Engineer: What is the target?

Analyst: An ATPase from the archaeal class Thermococci, possibly just one domain of it.

Engineer: And the site? I have the target and a 92-residue starting minibinder.

Target: MIKPVGDDFIKRYRLEYNLEALERVRGKIGERVYSRLRALIEYRLTGEEFDRSPIGVKIALAFSAGSDSTAALKILRWAGFEAVPVTVRLPQMSEAVVERAERLGAVFVEVPGYLEVITAQMEKGAPVCGKCHSMVMAAVEGYAKENGIKILASGDLLSSGLISIYETREIVTLNLPAFLALDKAEIIEIIGGRYDLKFGCPLLWETFRKAPSVKRFAIQRILRELRARSISPEMAEALILDVLSR

Starting design: EEEFFDEDDEDDDDDDDDDDKFKKLKKKLKKELSKFFKLLLQLDREVEKIVEEYEKEDDDDKPEVVKKLRKKLYQYNGIGDKLFNLLKKLFK

Predicted complex (target, then binder):
């Protein structure tokens, strides 16, 4: 499962920062959740064992059945949370991905009008993945609210604006890999498998074909992950070459 | 492009021993961080140029361009390791 970071200065700094972010949402998540999330960070910092017995708290997880969200699901359940994997059914999802999400217990939700919005983004040459992510997270937030779930989690390794846990619209968002300062090698180890590194999804690859200049933004995102030490140079090479092959 | 970071590193020390030591440490850290970010930005631009070269080359020559790319990507980790080791020395 997850392991202590040792003397990795950058990861230790991120974990300390995430403790401060956790304090800012303490009143929104309650003492049981706060204590468990703090114990997760303390385990990453020091290896101090903690009580992982079920705490009777649901967390809605934005679940793509990819490596990052699968690791997030495993960690939440290992820590004693009732993680509800919520998969937004997108037209570009393959049958294999859908079947994997089903086997892992996902609840499926839809986004009406998804293709119309994404097609408009593609026609403008605007960022497709950012809009897709926004629409997905909004759908999972809607599911959480309808089901009385106060915490929405993601498999995001790098939080937008460097914030791994925060509150908006009465929902606390937890970007779990970022919160635990995980890198991609740790994600792959947690899920127990070798993973073929591909950047993006079939919809993004269609965007590359129609507007090849968008590939520069994908490469910049890969370099951001490399600078953040979320991925290794070997992974960055494979991902850049994958983008360029499309 | 290399001017995104603060380049003005004047050695403006006050006379108090504890303040002087702390101020010298702060100046050294600021200077090394500025160098670090300038190198990262330069690497980003160099990778962009290598990607452009890759897109233009015939398939027979692409493996050599990939070697250039690989070399640059490893430099990101090397710079980070140097900064990390410096910070360990400064605070230990």
């Amino acid at each position: 499962m997850i392991k202590p970071v040792g003397d990795d200065f950058i990861k230790r700094y991120r974990l300390e920062y995430n403790l401060e972010a956790l304090e800012r949402v303490r009143g929104k998540i309650g003492e049981r959740v706060y204590s468990r999330l703090r114990a997760l960070i303390e385990y990453r910092l020091t290896g101090e064992e903690f009580d992982r017995s079920p705490i009777g708290v649901k967390i809605a997880l934005a679940f793509s059945a990819g490596s990052d969200s699968t690791a997030a699901l495993k960690i939440l359940r290992w820590a004693g949370f009732e993680a509800v994997p919520v998969t937004v059914r997108l037209p570009q999802m393959s049958e294999a991905v859908v079947e994997r999400a089903e086997r892992l217990g996902a609840v499926f939700v839809e986004v009406p009008g998804y293709l119309e919005v994404i097609t408009a983004q593609m026609e403008k040459g605007a960022p497709v993945c950012g809009k897709c992510h926004s629409m997905v997270m909004a759908a999972v937030e809607g599911y959480a609210k309808e089901n009385g779930i106060k915490i929405l989690a993601s498999g995001d390794l790098l939080s937008s604006g460097l914030i791994s846990i925060y509150e908006t619209r009465e929902i606390v968002t937890l970007n779990l890999p970022a919160f635990l300062a995980l890198d991609k090698a740790e994600i792959i180890e947690i899920i127990g498998g070798r993973y073929d590194l591909k950047f993006g999804c079939p919809l993004l690859w269609e965007t590359f074909r129609k507007a090849p200049s968008v590939k520069r933004f994908a490469i910049q995102r890969i370099l951001r992950e490399l600078r953040a030490r979320s991925i290794s140079p070997e992974m960055a090479e494979a991902l850049i070459l994958d983008v360029l092959s499309r | 492009e290399e001017e995104f970071f603060d380049e003005d590193d004047e050695d403006d020390d006050d006379d108090d021993d504890d303040d002087d030591k702390f101020k010298k440490l702060k100046k050294k850290l600021k200077k090394e961080l500025s160098k670090f970010f300038k190198l990262l930005l330069q690497l980003d631009r160099e990778v962009e140029k290598i990607v452009e070269e890759y897109e233009k080359e015939d398939d027979d020559d692409k493996p050599e361009v990939v070697k250039k790319l690989r070399k640059k990507l490893y430099q990101y980790n090397g710079i980070g390791d140097k900064l990390f080791n410096l910070l360990k020395k400064l605070f230990k």

Analyst: Two binder helices lie against a mainly helical surface. The target offers hydrophobic side chains at L223, L226, I240, L241 and L244, with polar Q220, R227, R229, E234 and E237 around them and F9 nearby. All structures and binding effects here are computed, and none is measured.

Engineer: Take the swap E55D, in the binder's first helix. The glutamate only grazes target L244.

Analyst: Predicted affinity is essentially unchanged. Aspartate grazes L244 too, so side-chain length seems to matter little here. The starting sequence remains the working design.

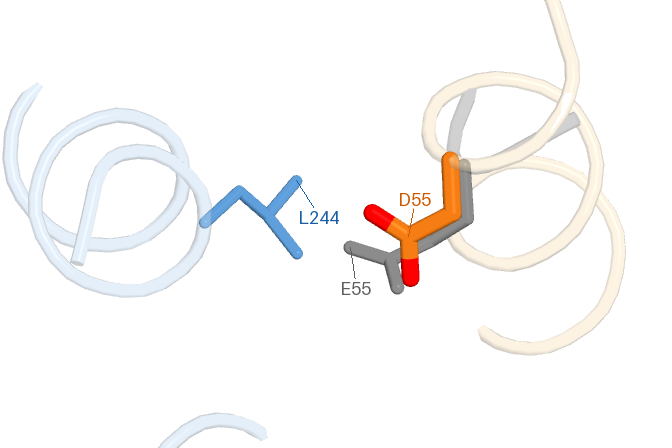
E55D beside target L244, with the old side chain gray, the new one orange and target residues blue. Here and below, any dashes link polar atoms that lie close in one sampled model; the text counts only contacts that most of the models share.

Engineer: What about V66Y, in the second helix? The valine rests against target L241.

Analyst: Predicted affinity is much lower, and the mutant has no reliable pose. A large aromatic ring probably cannot fit where the compact valine sits. Valine stays.

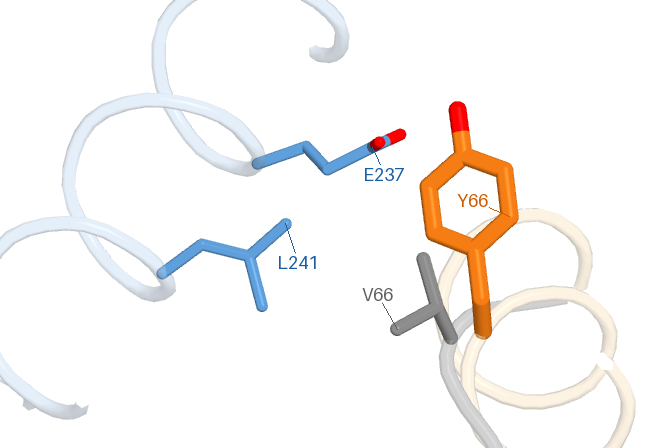
V66Y laid onto the earlier design's pose, with target E237 and L241.

Engineer: And V66L, at that same contact with target L241?

Analyst: This mutant has lower predicted affinity. Leucine keeps L241 and also reaches target E237, but touching more does not mean fitting better. Taken with tyrosine, it suggests a space suited to a small hydrophobic residue, so we keep valine.

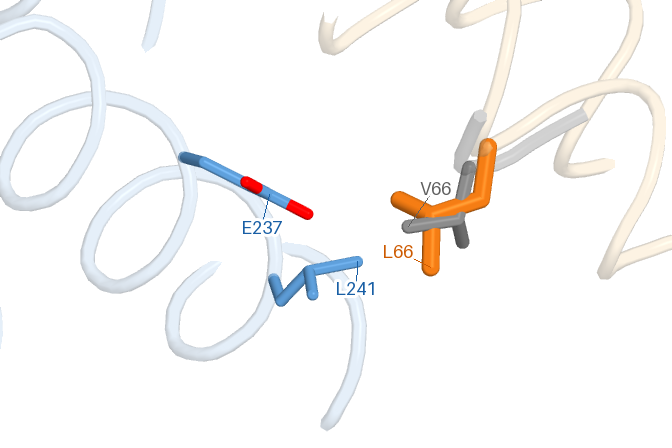
V66L with target E237 and L241.

Engineer: D44 in the first helix forms a salt bridge with target R227. What does D44L do?

Analyst: It lowers predicted affinity. Leucine settles against target L223, but the salt bridge goes, as do the contacts of binder L40 with target R227 and binder Y76 with target L223. Hydrophobic packing apparently cannot make up for the charge pair. The swap is dropped.

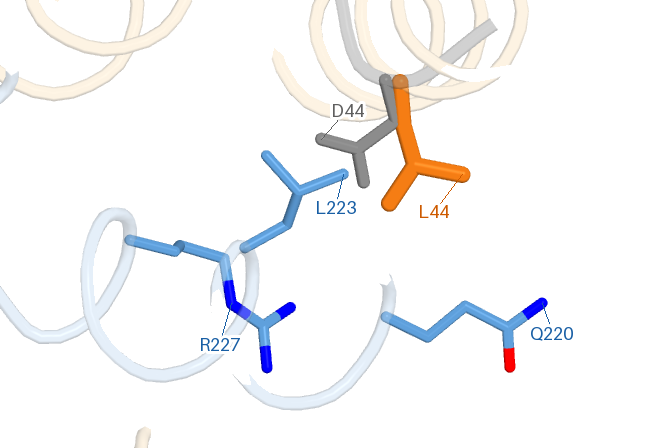
D44L with target Q220, L223 and R227.

Engineer: How about N77D? That second-helix asparagine lies against target P233.

Analyst: Predicted affinity is higher, and this becomes the working design. Aspartate still meets P233, while binder Y76 loses touch with target L223, so the contacts don't explain the gain. A negative charge may suit the neighborhood of target R227 and R229, though D77 shows no salt bridge in this mutant.

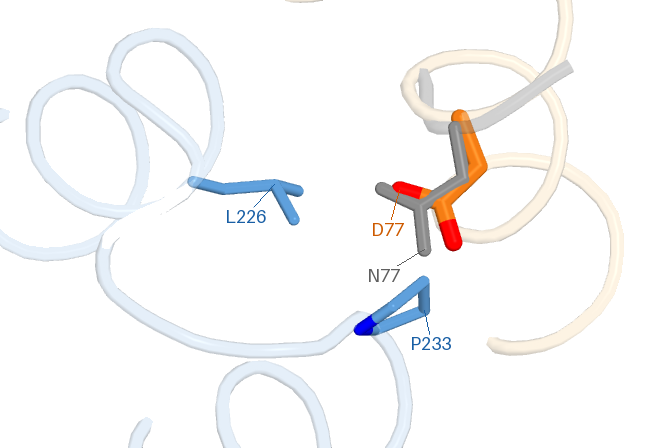
N77D with target L226 and P233.

Engineer: Binder L73, also in the second helix, nestles among target L226, P233, A236, E237 and I240. What happens with L73T?

Analyst: The mutant comes out much lower in predicted affinity, and its placement on the target is uncertain. Threonine is shorter and partly polar, so it likely leaves this largely hydrophobic hollow unfilled. Leucine stays.

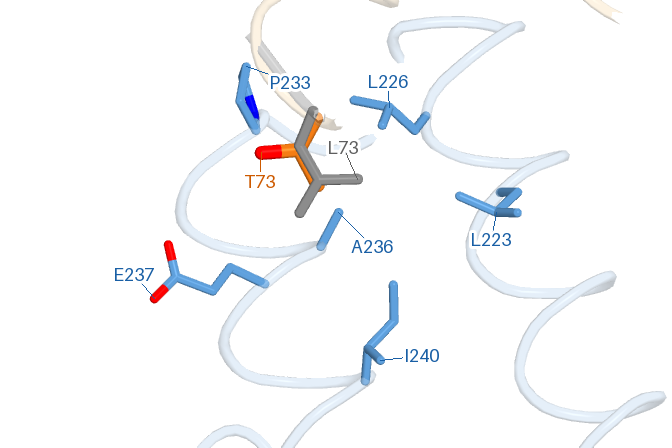
L73T with target L223, L226, P233, A236, E237 and I240.

Engineer: Back at position 77, where the aspartate touches target P233, what about D77G?

Analyst: Lower predicted affinity, so aspartate is retained. Glycine only brushes target L226. Binder Y76 gains contact with target L223 and a hydrogen bond to R227, but binder D44 loses both those target residues, and binder E48 loses its hydrogen bond to target Q220. Removing the side chain and making the helix more flexible may let the interface shift.

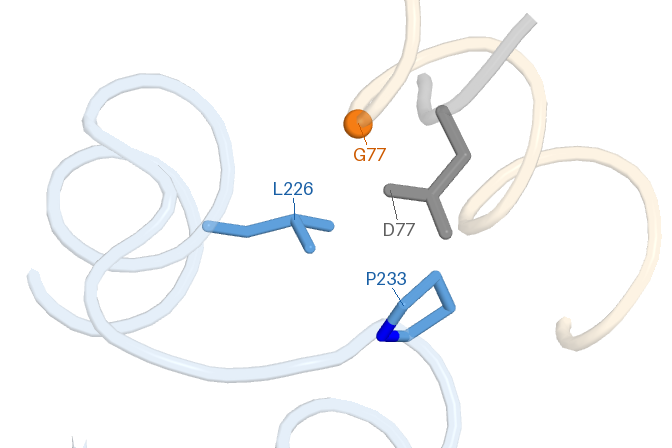
D77G with target L226 and P233.

Engineer: E3 sits in a loop at the binder's N-terminus, with no lasting target contact. How does E3Q fare?

Analyst: Predicted affinity stays about level. Glutamine makes no lasting contact either, which probably explains why the charge is dispensable. Binder L41 picks up target R227 without evident benefit, and the working design is unchanged.

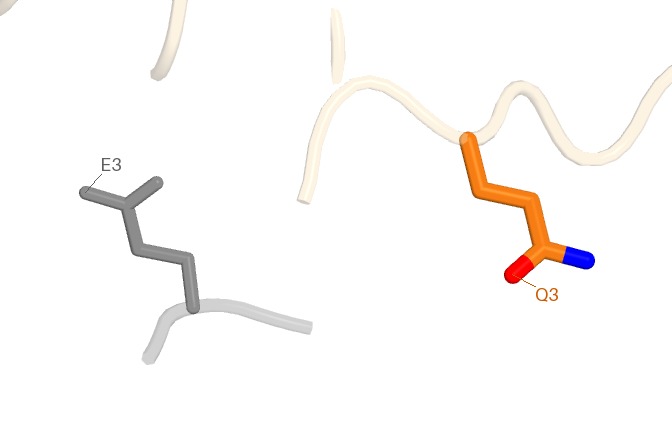
E3Q with the old binder laid onto the new pose and no target residue close enough to draw.

Engineer: And L40Q? In the working design, that first-helix leucine just skims target R227.

Analyst: Here predicted affinity is lower. Glutamine lies more fully against R227, and binder Y76 regains target L223, so the contacts don't account for the loss. Leucine may help stabilize the binder's own fold. We keep it.

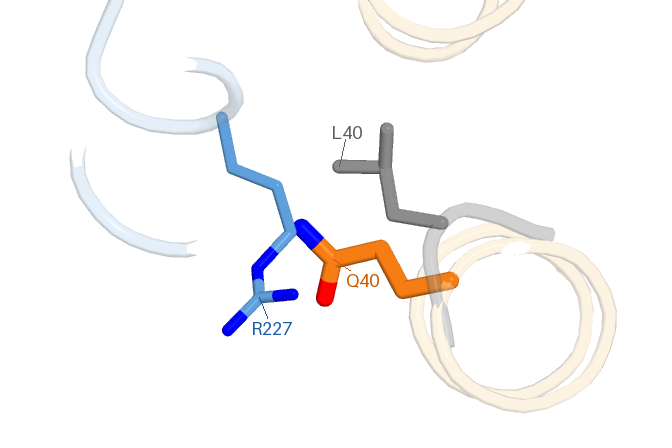
L40Q beside target R227.

Engineer: Late in the second helix, K88 leans on target F9. What does K88Y give?

Analyst: A mutant with lower predicted affinity. Tyrosine still meets F9, but binder L87 loses that contact, and binder F84 loses target D8. The ring may crowd its neighbors where the flexible lysine leaves them room, so lysine stays.

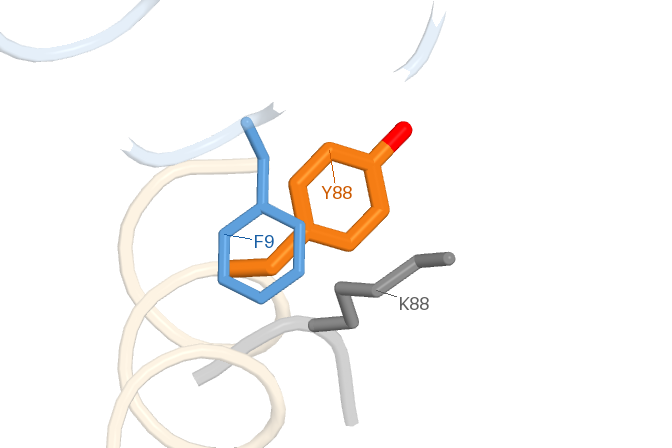
K88Y beside target F9.

Engineer: What about E3F, replacing that loop glutamate with no regular partner on the target?

Analyst: There is no real change in predicted affinity. Phenylalanine finds no regular partner either. As with glutamine, the position seems too remote for its chemistry to matter, and the swap is not carried forward.

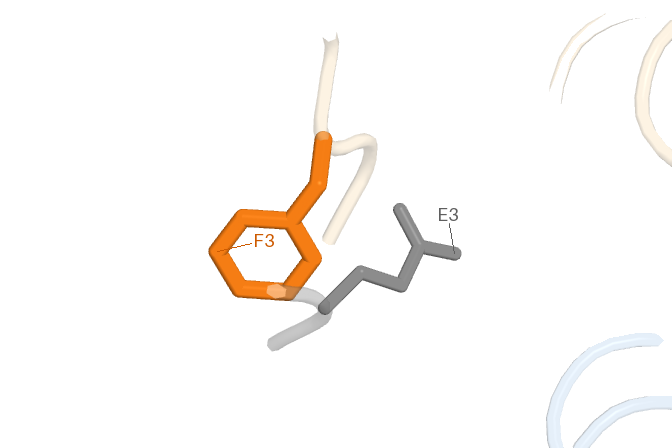
E3F with the old binder laid onto the new pose and no target residue within drawing range.

Engineer: The binder's first residue has a glancing contact with target R224. How does E1Q do?

Analyst: Predicted affinity is about the same. Glutamine has no persistent target contact, which suggests the original touch contributes little. The working design stands.

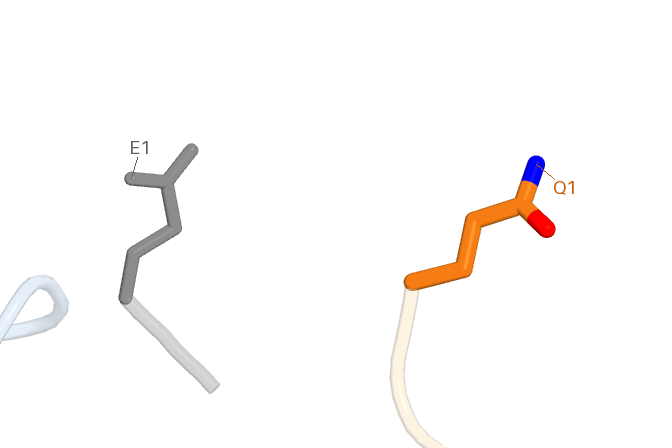
E1Q with the old binder laid onto the new pose and no target residue near enough to show.

Engineer: R70 in the second helix lies along target E237 and forms a salt bridge with it. What about R70K?

Analyst: That gives lower predicted affinity. Lysine still touches E237, but the salt bridge disappears even though the charge is conserved. Arginine's longer reach and broad guanidinium group probably suit the geometry better, so it stays.

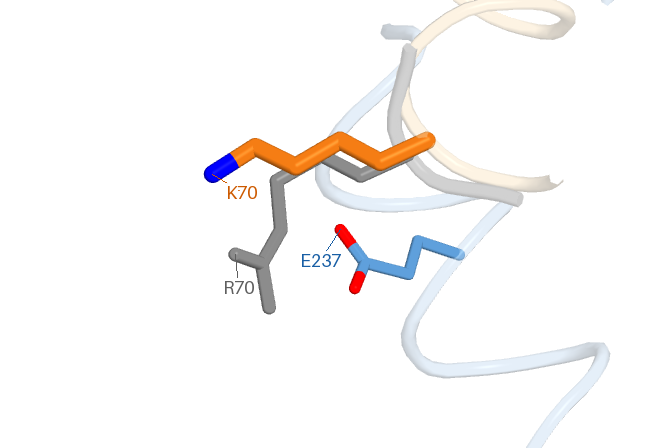
R70K beside target E237.

Engineer: In the working design, E55 rests on target L244. What happens with E55Q?

Analyst: Predicted affinity hardly moves. Glutamine rests on L244 as well. Together with the aspartate mutant, this suggests that neither the charge nor the exact length matters much. Glutamate remains.

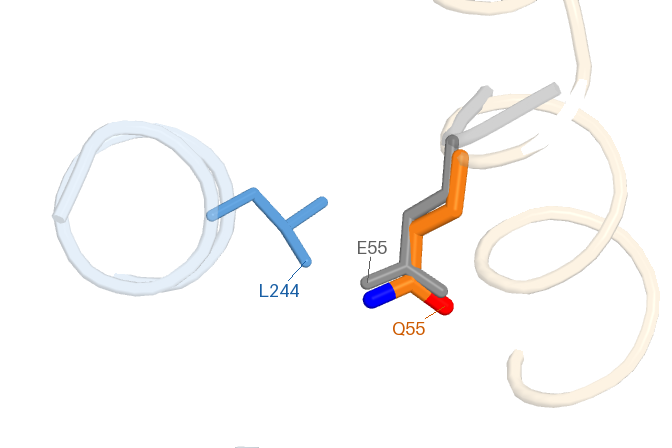
E55Q beside target L244.

Engineer: And D44Y? The aspartate now touches target L223 and R227, with a salt bridge to the arginine.

Analyst: Predicted affinity is much lower. Tyrosine contacts L223 and hydrogen-bonds to target Q220, while binder E48 loses its own bond to Q220 and binder F84 loses target D8. Binder D77 gains target L226 and a salt bridge to R229, evidently not enough. As with leucine, losing the R227 charge pair is a likely cause, perhaps compounded by bulk. Aspartate stays.

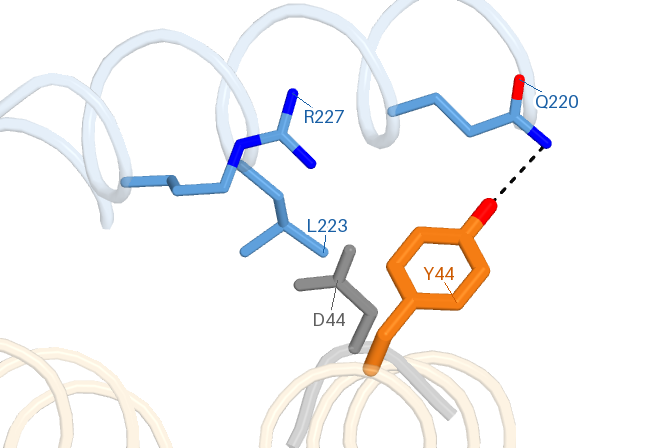
D44Y with target Q220, L223 and R227.

Engineer: F84, in the second helix, sits against target D8 and F9. What does F84H do?

Analyst: It gives much higher predicted affinity and becomes the working design, with N77D retained. Histidine keeps both contacts, adds target I10 and hydrogen-bonds to the backbone of F9. Binder L87 also reaches I10. The likely advantage is a ring that can both pack and pair with an exposed backbone group, a bond phenylalanine's side chain cannot make.

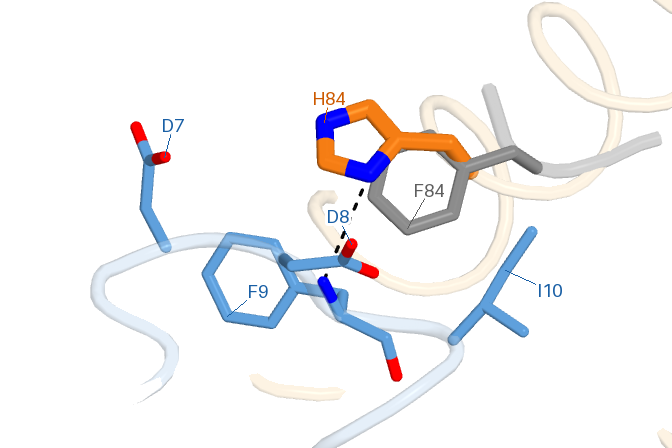
F84H with target D7, D8, F9 and I10.

Engineer: How about D44N, where the aspartate still touches target L223 and pairs with R227?

Analyst: Predicted affinity is much lower for this mutant. Asparagine hydrogen-bonds to target Q220 instead. Binder V51 gains target I219 and binder Y76 gains target L223 and a hydrogen bond to R227, while binder L87 loses target I10. Asparagine is nearly aspartate's size, so this points to the missing charge, a loss shared with leucine and tyrosine. We keep D44.

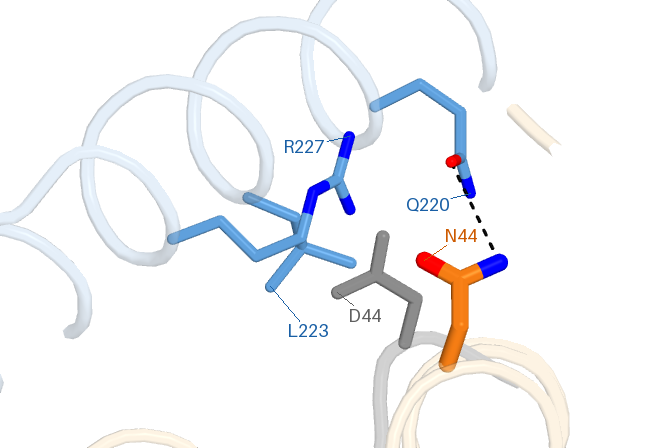
D44N with target Q220, L223 and R227.

Engineer: E48 in the first helix hydrogen-bonds to target Q220. What about E48H?

Analyst: The result is much lower predicted affinity. Histidine lies against target R216, and the Q220 bond is gone. Binder V51 and Y76 gain the same contacts as in D44N, but binder D44 no longer packs against target L223 and R227, and binder L87 loses target I10. Glutamate's reach and hydrogen bond probably help hold this helix in position, so it stays.

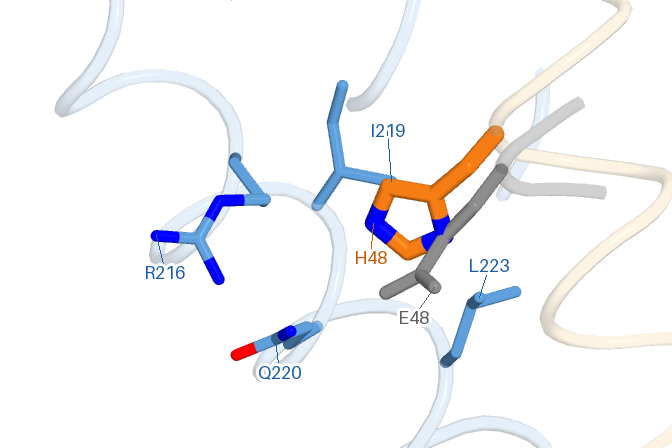
E48H with target R216, I219, Q220 and L223.

Engineer: Which design comes out best overall?

Analyst: The one carrying N77D+F84H. Its predicted affinity is much higher than the starting design's, and its interface is modelled with confidence.

Final design: EEEFFDEDDEDDDDDDDDDDKFKKLKKKLKKELSKFFKLLLQLDREVEKIVEEYEKEDDDDKPEVVKKLRKKLYQYDGIGDKLHNLLKKLFK

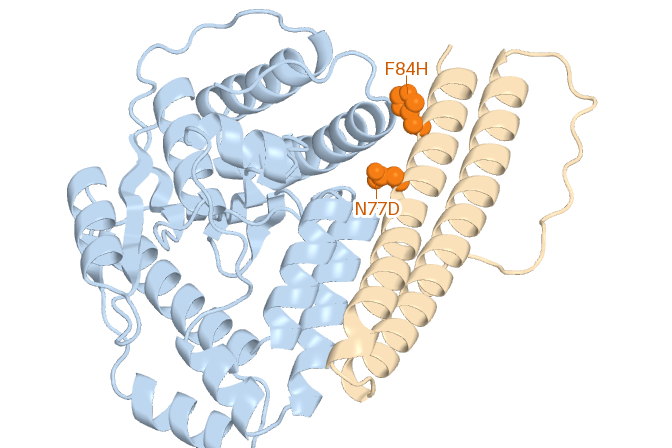
The whole final complex, with the target pale blue, the binder pale orange and the side chains that differ from the start as orange spheres.

Engineer: So what does this target want from a binder?

Analyst: The predictions favor a closely fitted hydrophobic center: leucine at binder position 73 among target L226, A236 and I240, and compact valine at 66 against target L241. Binder V47, V51, Y54, L69 and Y76 extend that surface, though no swap tests them.

Around it, they favor specific polar partners: binder D44 for target R227, binder E48 for target Q220 and binder R70 for target E237. Histidine is preferred at binder 84, where it packs and bonds to the backbone of target F9. Aspartate at binder 77 and leucine at 40 are also favored, for less clear reasons. Binder positions 1, 3 and 55 tolerate the swaps tried.

The predictions argue against enlarging binder 66, making 73 small and polar, or placing glycine at 77, histidine at 48 or tyrosine at 88. They also disfavor giving up the salt bridges from binder 44 and 70, even for lookalikes such as asparagine and lysine.